Target, coenzyme F420 hydrogenase subunit delta (frhD): MNETMKAEIESQDDELFDLTPSYLKKEIMVLACGNILFADDGFSVHVIEKLNKILTDKEKQKIALVDAGAGAPQQVLTLIDENSKTKKIIVVDVIDWGIKPGEIKIIEKDELPNPKYHRLDSHDWPLAPLLREVAEKYNIEVKVVGCQAKYISEPDVYIGLSEEVEKAVDKAVEIILRELRGD

Starting antibody Fv, numbered sequentially along each chain: VH: QVQLVQSGAEVKKPGASVKVSCKASGYTFTGYYMNWVRQAPGQGLEWMGDINPNSGGTNYDEKFQGRVTMTRDTSISTAYMELSRLRSDDTAVYYCARGYYRFWSYYMDVWGQGTTVTVSS VL: DIQMTQSPSFLSASVGDRVTITCRASQGISSYLAWYQQKPEKAPKRLIYAASSLQSGVPSRFSGSGSGTEFTLTISSLQPEDFATYYCQQYNSYPYTFGQGTKLEIK

Computed backbone of the complex, before any changes:
Amino acid sequence: MNETMKAEIESQDDELFDLTPSYLKKEIMVLACGNILFADDGFSVHVIEKLNKILTDKEKQKIALVDAGAGAPQQVLTLIDENSKTKKIIVVDVIDWGIKPGEIKIIEKDELPNPKYHRLDSHDWPLAPLLREVAEKYNIEVKVVGCQAKYISEPDVYIGLSEEVEKAVDKAVEIILRELRGD
Amino acid sequence: QVQLVQSGAEVKKPGASVKVSCKASGYTFTGYYMNWVRQAPGQGLEWMGDINPNSGGTNYDEKFQGRVTMTRDTSISTAYMELSRLRSDDTAVYYCARGYYRFWSYYMDVWGQGTTVTVSS
Amino acid sequence: DIQMTQSPSFLSASVGDRVTITCRASQGISSYLAWYQQKPEKAPKRLIYAASSLQSGVPSRFSGSGSGTEFTLTISSLQPEDFATYYCQQYNSYPYTFGQGTKLEIK
Repeated sequence: MNETMKAEIESQDDELFDLTPSYLKKEIMVLACGNILFADDGFSVHVIEKLNKILTDKEKQKIALVDAGAGAPQQVLTLIDENSKTKKIIVVDVIDWGIKPGEIKIIEKDELPNPKYHRLDSHDWPLAPLLREVAEKYNIEVKVVGCQAKYISEPDVYIGLSEEVEKAVDKAVEIILRELRGD
Repeated sequence: QVQLVQSGAEVKKPGASVKVSCKASGYTFTGYYMNWVRQAPGQGLEWMGDINPNSGGTNYDEKFQGRVTMTRDTSISTAYMELSRLRSDDTAVYYCARGYYRFWSYYMDVWGQGTTVTVSS
Repeated sequence: DIQMTQSPSFLSASVGDRVTITCRASQGISSYLAWYQQKPEKAPKRLIYAASSLQSGVPSRFSGSGSGTEFTLTISSLQPEDFATYYCQQYNSYPYTFGQGTKLEIK
């Protein structure tokens, strides 16, 4: 193999191995958890859709809007490492805290549960302790913007939010914008 | 009607092993953690560990590490707890309990009826 | 490990009484606390989750409060079926731990 072919192979390998997701190249991640197919579980998707329309192209250079879809938020978090640009994660999801449907609770990093999962595969972790572990390991700021669900239709498909949760979408957007814009 | 039905009572000698089963019905088995909790006669509740039935990943209390093995068979929606090198102080009622790990909450919402394990010489 | 300490360990009360059981955690557990009721020879039954959220089907005379390290279960007007042993349980950190229990008996 001559030196020219070896250099081309190495250059192609470098390009092929730069599989860093674009959302890890931005300082702020807004992570939407949940599934639009299951009634109030679609809350976060509605929030992200509104944020996508409101944020400027300049803001989107620093802010990743990530729709984790059904069952993928752990995979998003497990790709974070010491080389990622992520400094802040805002999670958007529904919660079950027994408060009024549509009410928003902000969960800070230190309020997340801290089970000792250090010896488990990270894909086996529940979302909340995984988020805390990743955030503590890489010194990432965290807020969970949680909306108390009224109705989750899973496994039945029902597209649409309850009245209370639908009203909470705009409130969650305002809270997130204040976080993103430093107000 | 979520149900957890456990295997029957067991009498064992010190040094033996016991394997307790917990058959789940009325929900998606792989969607919830399964916990194992025991209660010695006249005593309180003691968490032993849990299993994620989807992956088979486990978490054990350090007290039981090395003696307990938690497994599952997703084809029959059944969880298992095996405790080896039994001692007389392992005499207890052993419970399985479904872990609700969704929507930022992690508690045990449904319990099996319990399995009495008696360890005597 | 986070230790959970209940008070009192034993309580004698009459039907109609207001009963208060406390639970203290050795470290902050936010609101990751559940309350269970256990009758003799039965599996525990969850009453409260998230420190204050009433499980569906549990009578409204049961209530929970607290956060951080101090938690309270209250029965506003004791009924005959409420004589049981009550346990708090933290689920903030592995290993999950229970209080030692509070046995509630009829006076």

All structures and changes in binding described here are predicted, not measured.

## Design 1

Heavy Tyr106 lies against target Pro113, Pro126, Ala128 and Pro129, while heavy Asn35 and Asp50 make no lasting contact. What does heavy N35H+D50R+Y106G do?

Result: Predicted affinity is far lower. No reliable pose emerges, so contacts cannot explain why.

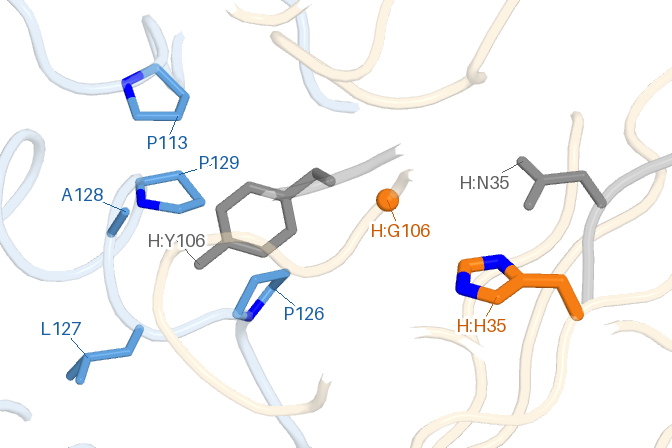
Heavy Y106G and N35H (old side chains gray, new orange), with target Pro113 and Pro126 to Pro129 (blue). Dashes in these pictures mark polar contacts in a single prediction; only those that persist from model to model count as bonds in the text.

## Design 2

Heavy Tyr100 grazes target Asp96. What if it changes along with Tyr106, in heavy Y100F+Y106G?

Result: The calculation slightly favors this design, which becomes the reference. The pose shifts: heavy Phe100 meets target Pro126, Gly106 grazes target Asp96, and heavy Thr28 hydrogen-bonds to target Glu154. Glycine may let the loop resettle.

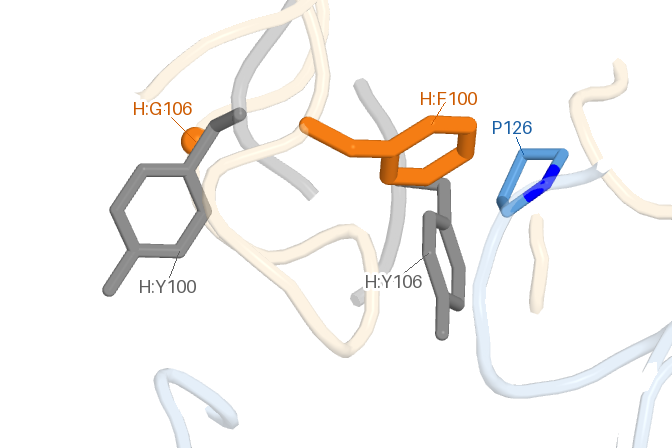
Heavy Y100F+Y106G near target Pro126, with the old binder overlaid on the new pose.

## Design 3

Heavy Phe103 touches target Val91, Leu127 and Ala128; light Ser93 touches target Tyr117. How does heavy F103L + light S93D fare?

Result: Predicted affinity is about unchanged. Leu103 meets target Asp93 and Leu127, and light Asp93 forms a salt bridge with target Arg119, perhaps offset by packing lost elsewhere.

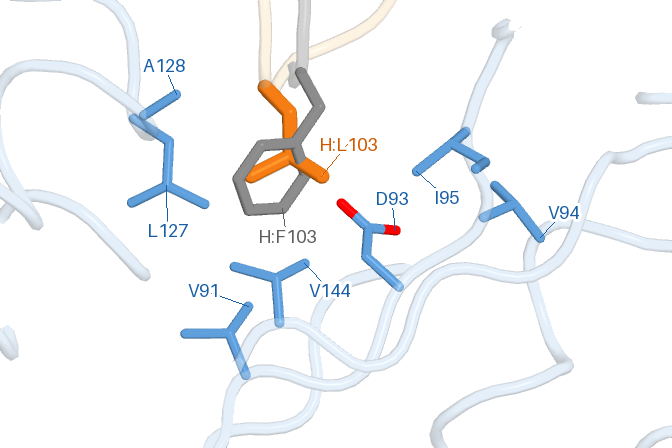
Heavy F103L among target Val91, Asp93, Leu127 and Ala128.

## Design 4

Light Tyr32 rests on target Trp97 and Pro113 and hydrogen-bonds to the Glu111 backbone; light Ser93 touches target Tyr117. What follows from light Y32H+S93H?

Result: This is expected to be a far weaker binder, with no dependable pose. The smaller histidine may fail to replace tyrosine's contacts, but either swap could be responsible.

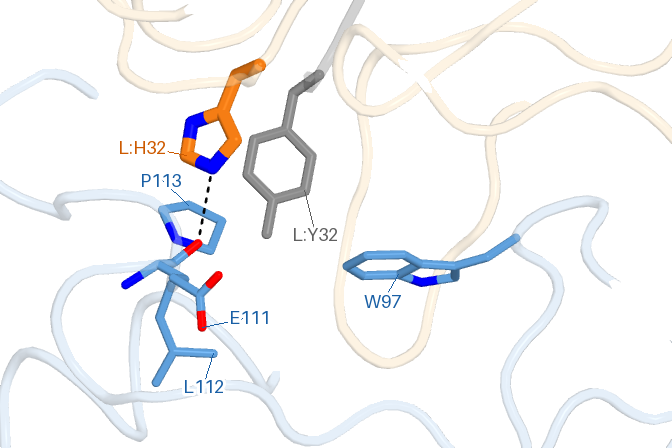
Light Y32H beside target Trp97, Glu111, Leu112 and Pro113.

## Design 5

Heavy Phe100 touches target Pro126, while heavy Tyr107 has no regular partner. What about heavy F100Y+Y107W?

Result: The pair is predicted to be harmless, without benefit. Tyr100 loses steady contact and Trp107 only brushes target Asp96, suggesting that this Pro126 contact is dispensable.

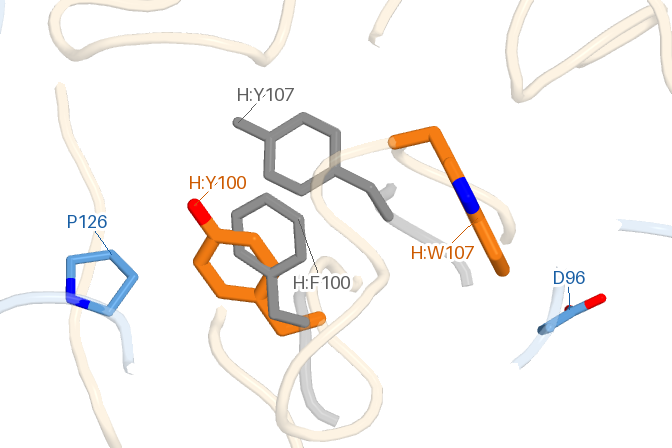
Heavy F100Y+Y107W near target Asp96 and Pro126.

## Design 6

What happens when heavy F100T alone removes the ring resting on target Pro126?

Result: The swap is expected to reduce affinity. Thr100 makes no lasting contact, and light Asp1 loses its salt bridge to target Arg119. Since tyrosine also lacks contact in design 5, aromatic bulk may matter for supporting the loop.

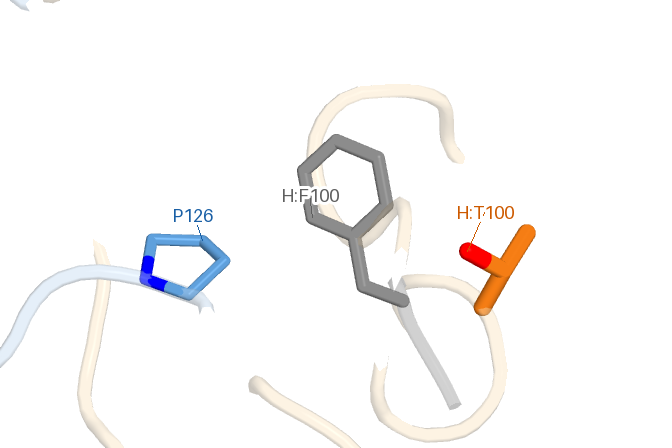
Heavy F100T beside target Pro126.

## Design 7

Light Asn92 touches target Pro113, and heavy Phe100 target Pro126. How does heavy F100Y + light N92Y compare?

Result: The calculation has no clear preference. Tyr92 spans target Pro113, Asn114 and Tyr117, and Tyr100 hydrogen-bonds to the target's Asp96 backbone, yet these additions bring no evident gain.

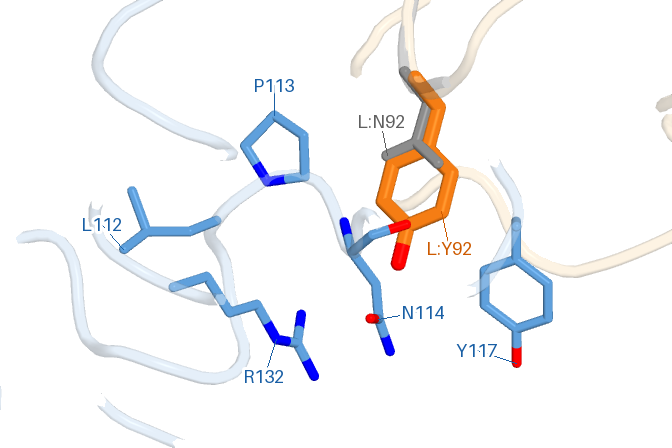
Light N92Y near target Pro113, Asn114 and Tyr117.

## Design 8

Heavy Asn54 skims target Gly71; heavy Phe103 touches target Val91, Leu127 and Ala128. What does heavy N54R+F103L do?

Result: It is expected to enhance affinity and becomes the reference. Arg54 lies against target Gly71, and Leu103 against target Asp93, Leu127 and Ala128. Design 3, neutral with F103L, hints that arginine's reach helps, but neither swap is tested alone.

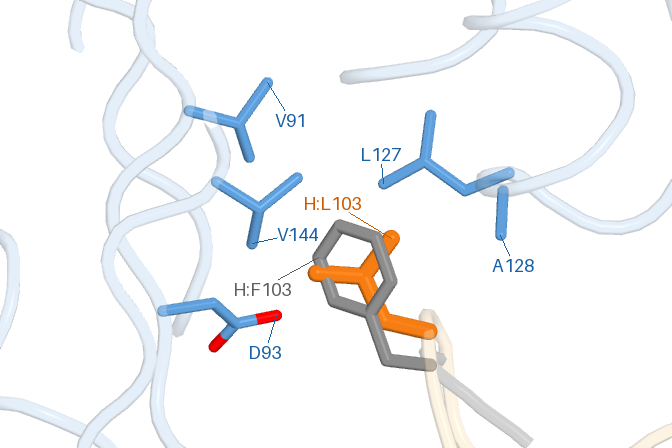
Heavy F103L with target Val91, Asp93, Leu127 and Ala128.

## Design 9

Heavy Tyr101 hydrogen-bonds to target Asp41, while heavy Phe100 touches target Pro126. How does heavy F100Y+Y101T fare?

Result: Predicted affinity is probably lower. Tyr100 has no steady partner, and Thr101 only grazes target Gln74 and Pro126, likely being too short to reach Asp41.

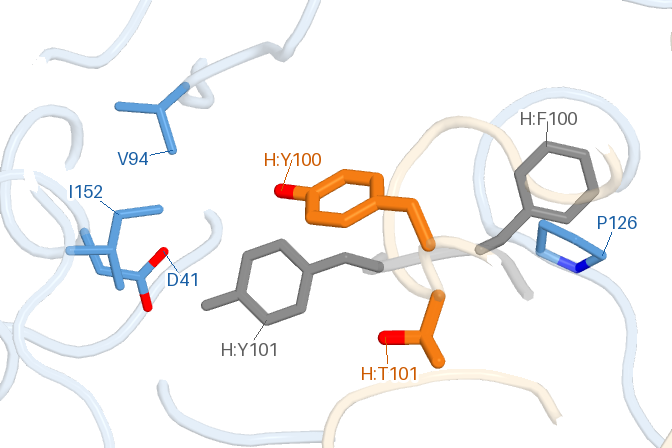
Heavy F100Y+Y101T near target Asp41 and Pro126.

## Design 10

Heavy Phe100 touches target Pro126; heavy Leu103, target Asp93, Leu127 and Ala128; heavy Trp104, target Ile107, Leu112 and Ala128. What about heavy F100Y+L103F+W104F?

Result: It is probably disfavored by the calculation. Tyr100 loses contact, Phe103 adds target Leu112, Leu131 and Val144, and Phe104 meets target Trp97, Ile107, Pro113 and Ala128. The redistributed bulk may fit this hydrophobic patch less well.

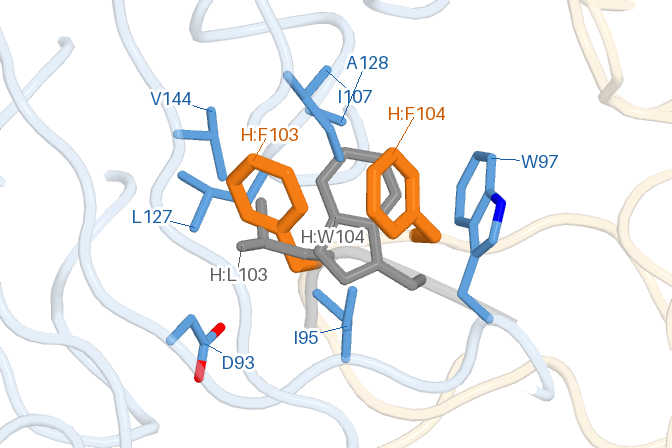
Heavy L103F+W104F among target Trp97, Ile107, Leu127 and Ala128.

## Design 11

Heavy Arg54 and Phe100 touch target Gly71 and Pro126 respectively, and heavy Leu103 adjoins target Asp93, Leu127 and Ala128. What follows from heavy R54N+F100Y+L103Y?

Result: The combination is predicted to be harmful. Asn54 loses contact, Tyr100 meets target Asp96, and Tyr103 hydrogen-bonds to target Asp93. That bond may not repay burying a hydroxyl and losing arginine's packing.

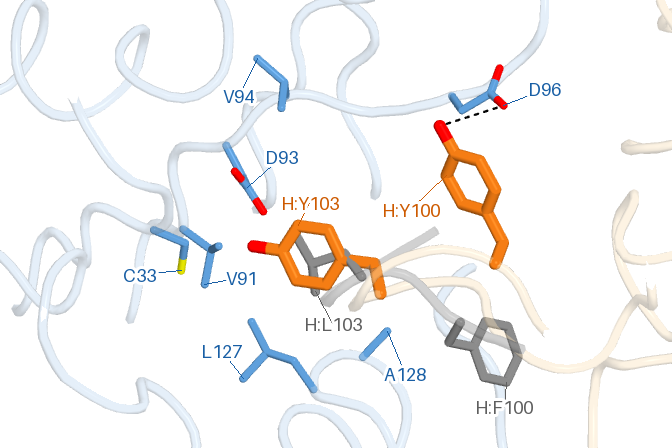
Heavy F100Y+L103Y near target Asp93, Asp96, Leu127 and Ala128.

## Design 12

Heavy Gly31 has no steady partner. Heavy Tyr33 hydrogen-bonds to the target backbone at Asp124 and Trp125, and light Ser93 does so at Asn114. How does heavy G31Y+Y33W + light S93T compare?

Result: This is expected to be a stronger binder and becomes the reference. Tyr31 covers target Phe38, Ala70 and Glu154; Trp33 lies along target Asp124, Trp125 and Pro126; Thr93 keeps serine's bond. Added aromatic surface plausibly helps, though no swap is isolated.

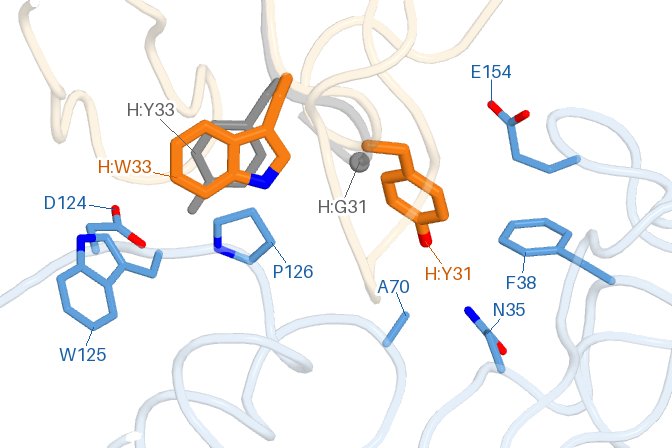
Heavy G31Y+Y33W with target Phe38, Ala70, Asp124 to Pro126, and Glu154.

## Design 13

Heavy Phe100 now rests on target Asp96. What does heavy F100Y do alone?

Result: Predicted affinity is essentially the same. Tyr100 also rests on target Asp96, so the hydroxyl appears to add little.

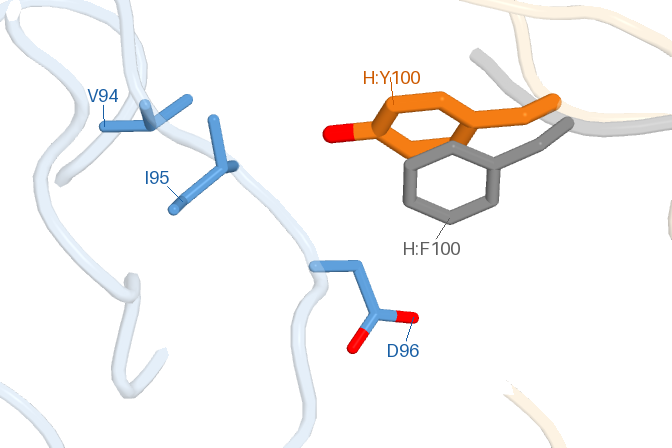
Heavy F100Y beside target Val94, Ile95 and Asp96.

## Design 14

Heavy Asn35 has no lasting contact, and heavy Phe100 touches target Asp96. What about heavy N35H+F100Y?

Result: The pair is predicted to be harmless, and the reference stands. His35 finds no partner, while Tyr100 hydrogen-bonds to the target's Asp96 backbone. Tolerance of His35 casts suspicion on heavy D50R in design 1, although the backgrounds differ.

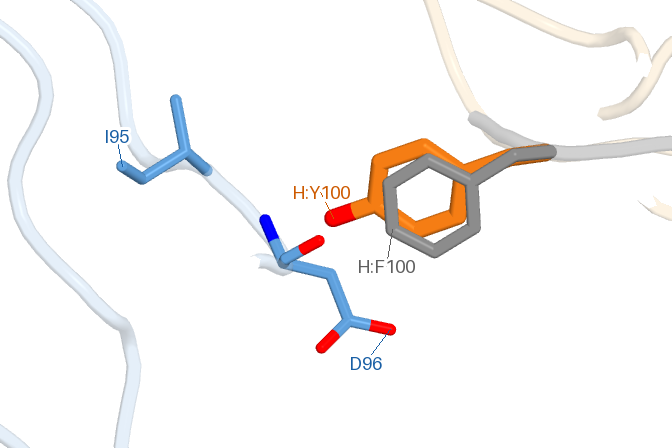
Heavy F100Y beside target Ile95 and Asp96.

## What the predictions favor

The best is design 12, with predicted affinity far above the start. It carries heavy G31Y+Y33W+N54R+Y100F+F103L+Y106G and light S93T.

Final sequence: VH: QVQLVQSGAEVKKPGASVKVSCKASGYTFTYYWMNWVRQAPGQGLEWMGDINPRSGGTNYDEKFQGRVTMTRDTSISTAYMELSRLRSDDTAVYYCARGFYRLWSGYMDVWGQGTTVTVSS VL: DIQMTQSPSFLSASVGDRVTITCRASQGISSYLAWYQQKPEKAPKRLIYAASSLQSGVPSRFSGSGSGTEFTLTISSLQPEDFATYYCQQYNTYPYTFGQGTKLEIK

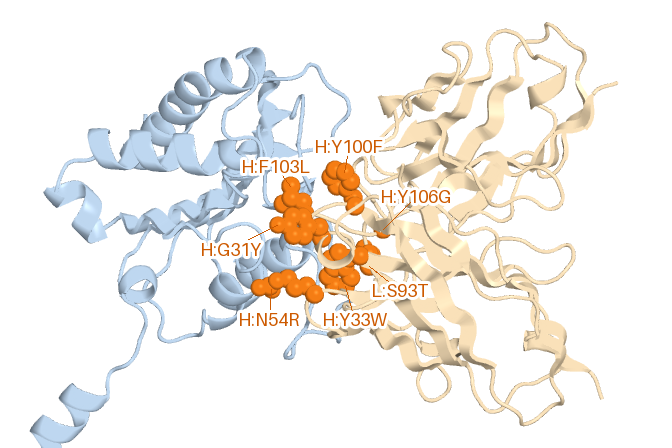
The final complex, target pale blue and binder pale orange, with changed side chains as orange spheres.

The predictions favor a third heavy-chain loop that matches the target's mix of acidic and hydrophobic residues: a ring at 100, Tyr101 reaching target Asp41, Arg102 pairing with target Asp41 and Asp93, Leu103 against target Leu127 and Ala128, and Trp104 against target Ile95, Trp97 and Ile107. Around it, they favor large aromatics at heavy 31 and 33, arginine at heavy 54, and light Tyr32 on target Trp97 and Pro113.

They disfavor threonine at heavy 100. On evidence from combined swaps only, they also caution against heavy D50R, tyrosine at heavy 103, paired histidines at light 32 and 93, and probably smaller side chains at heavy 101 and 104.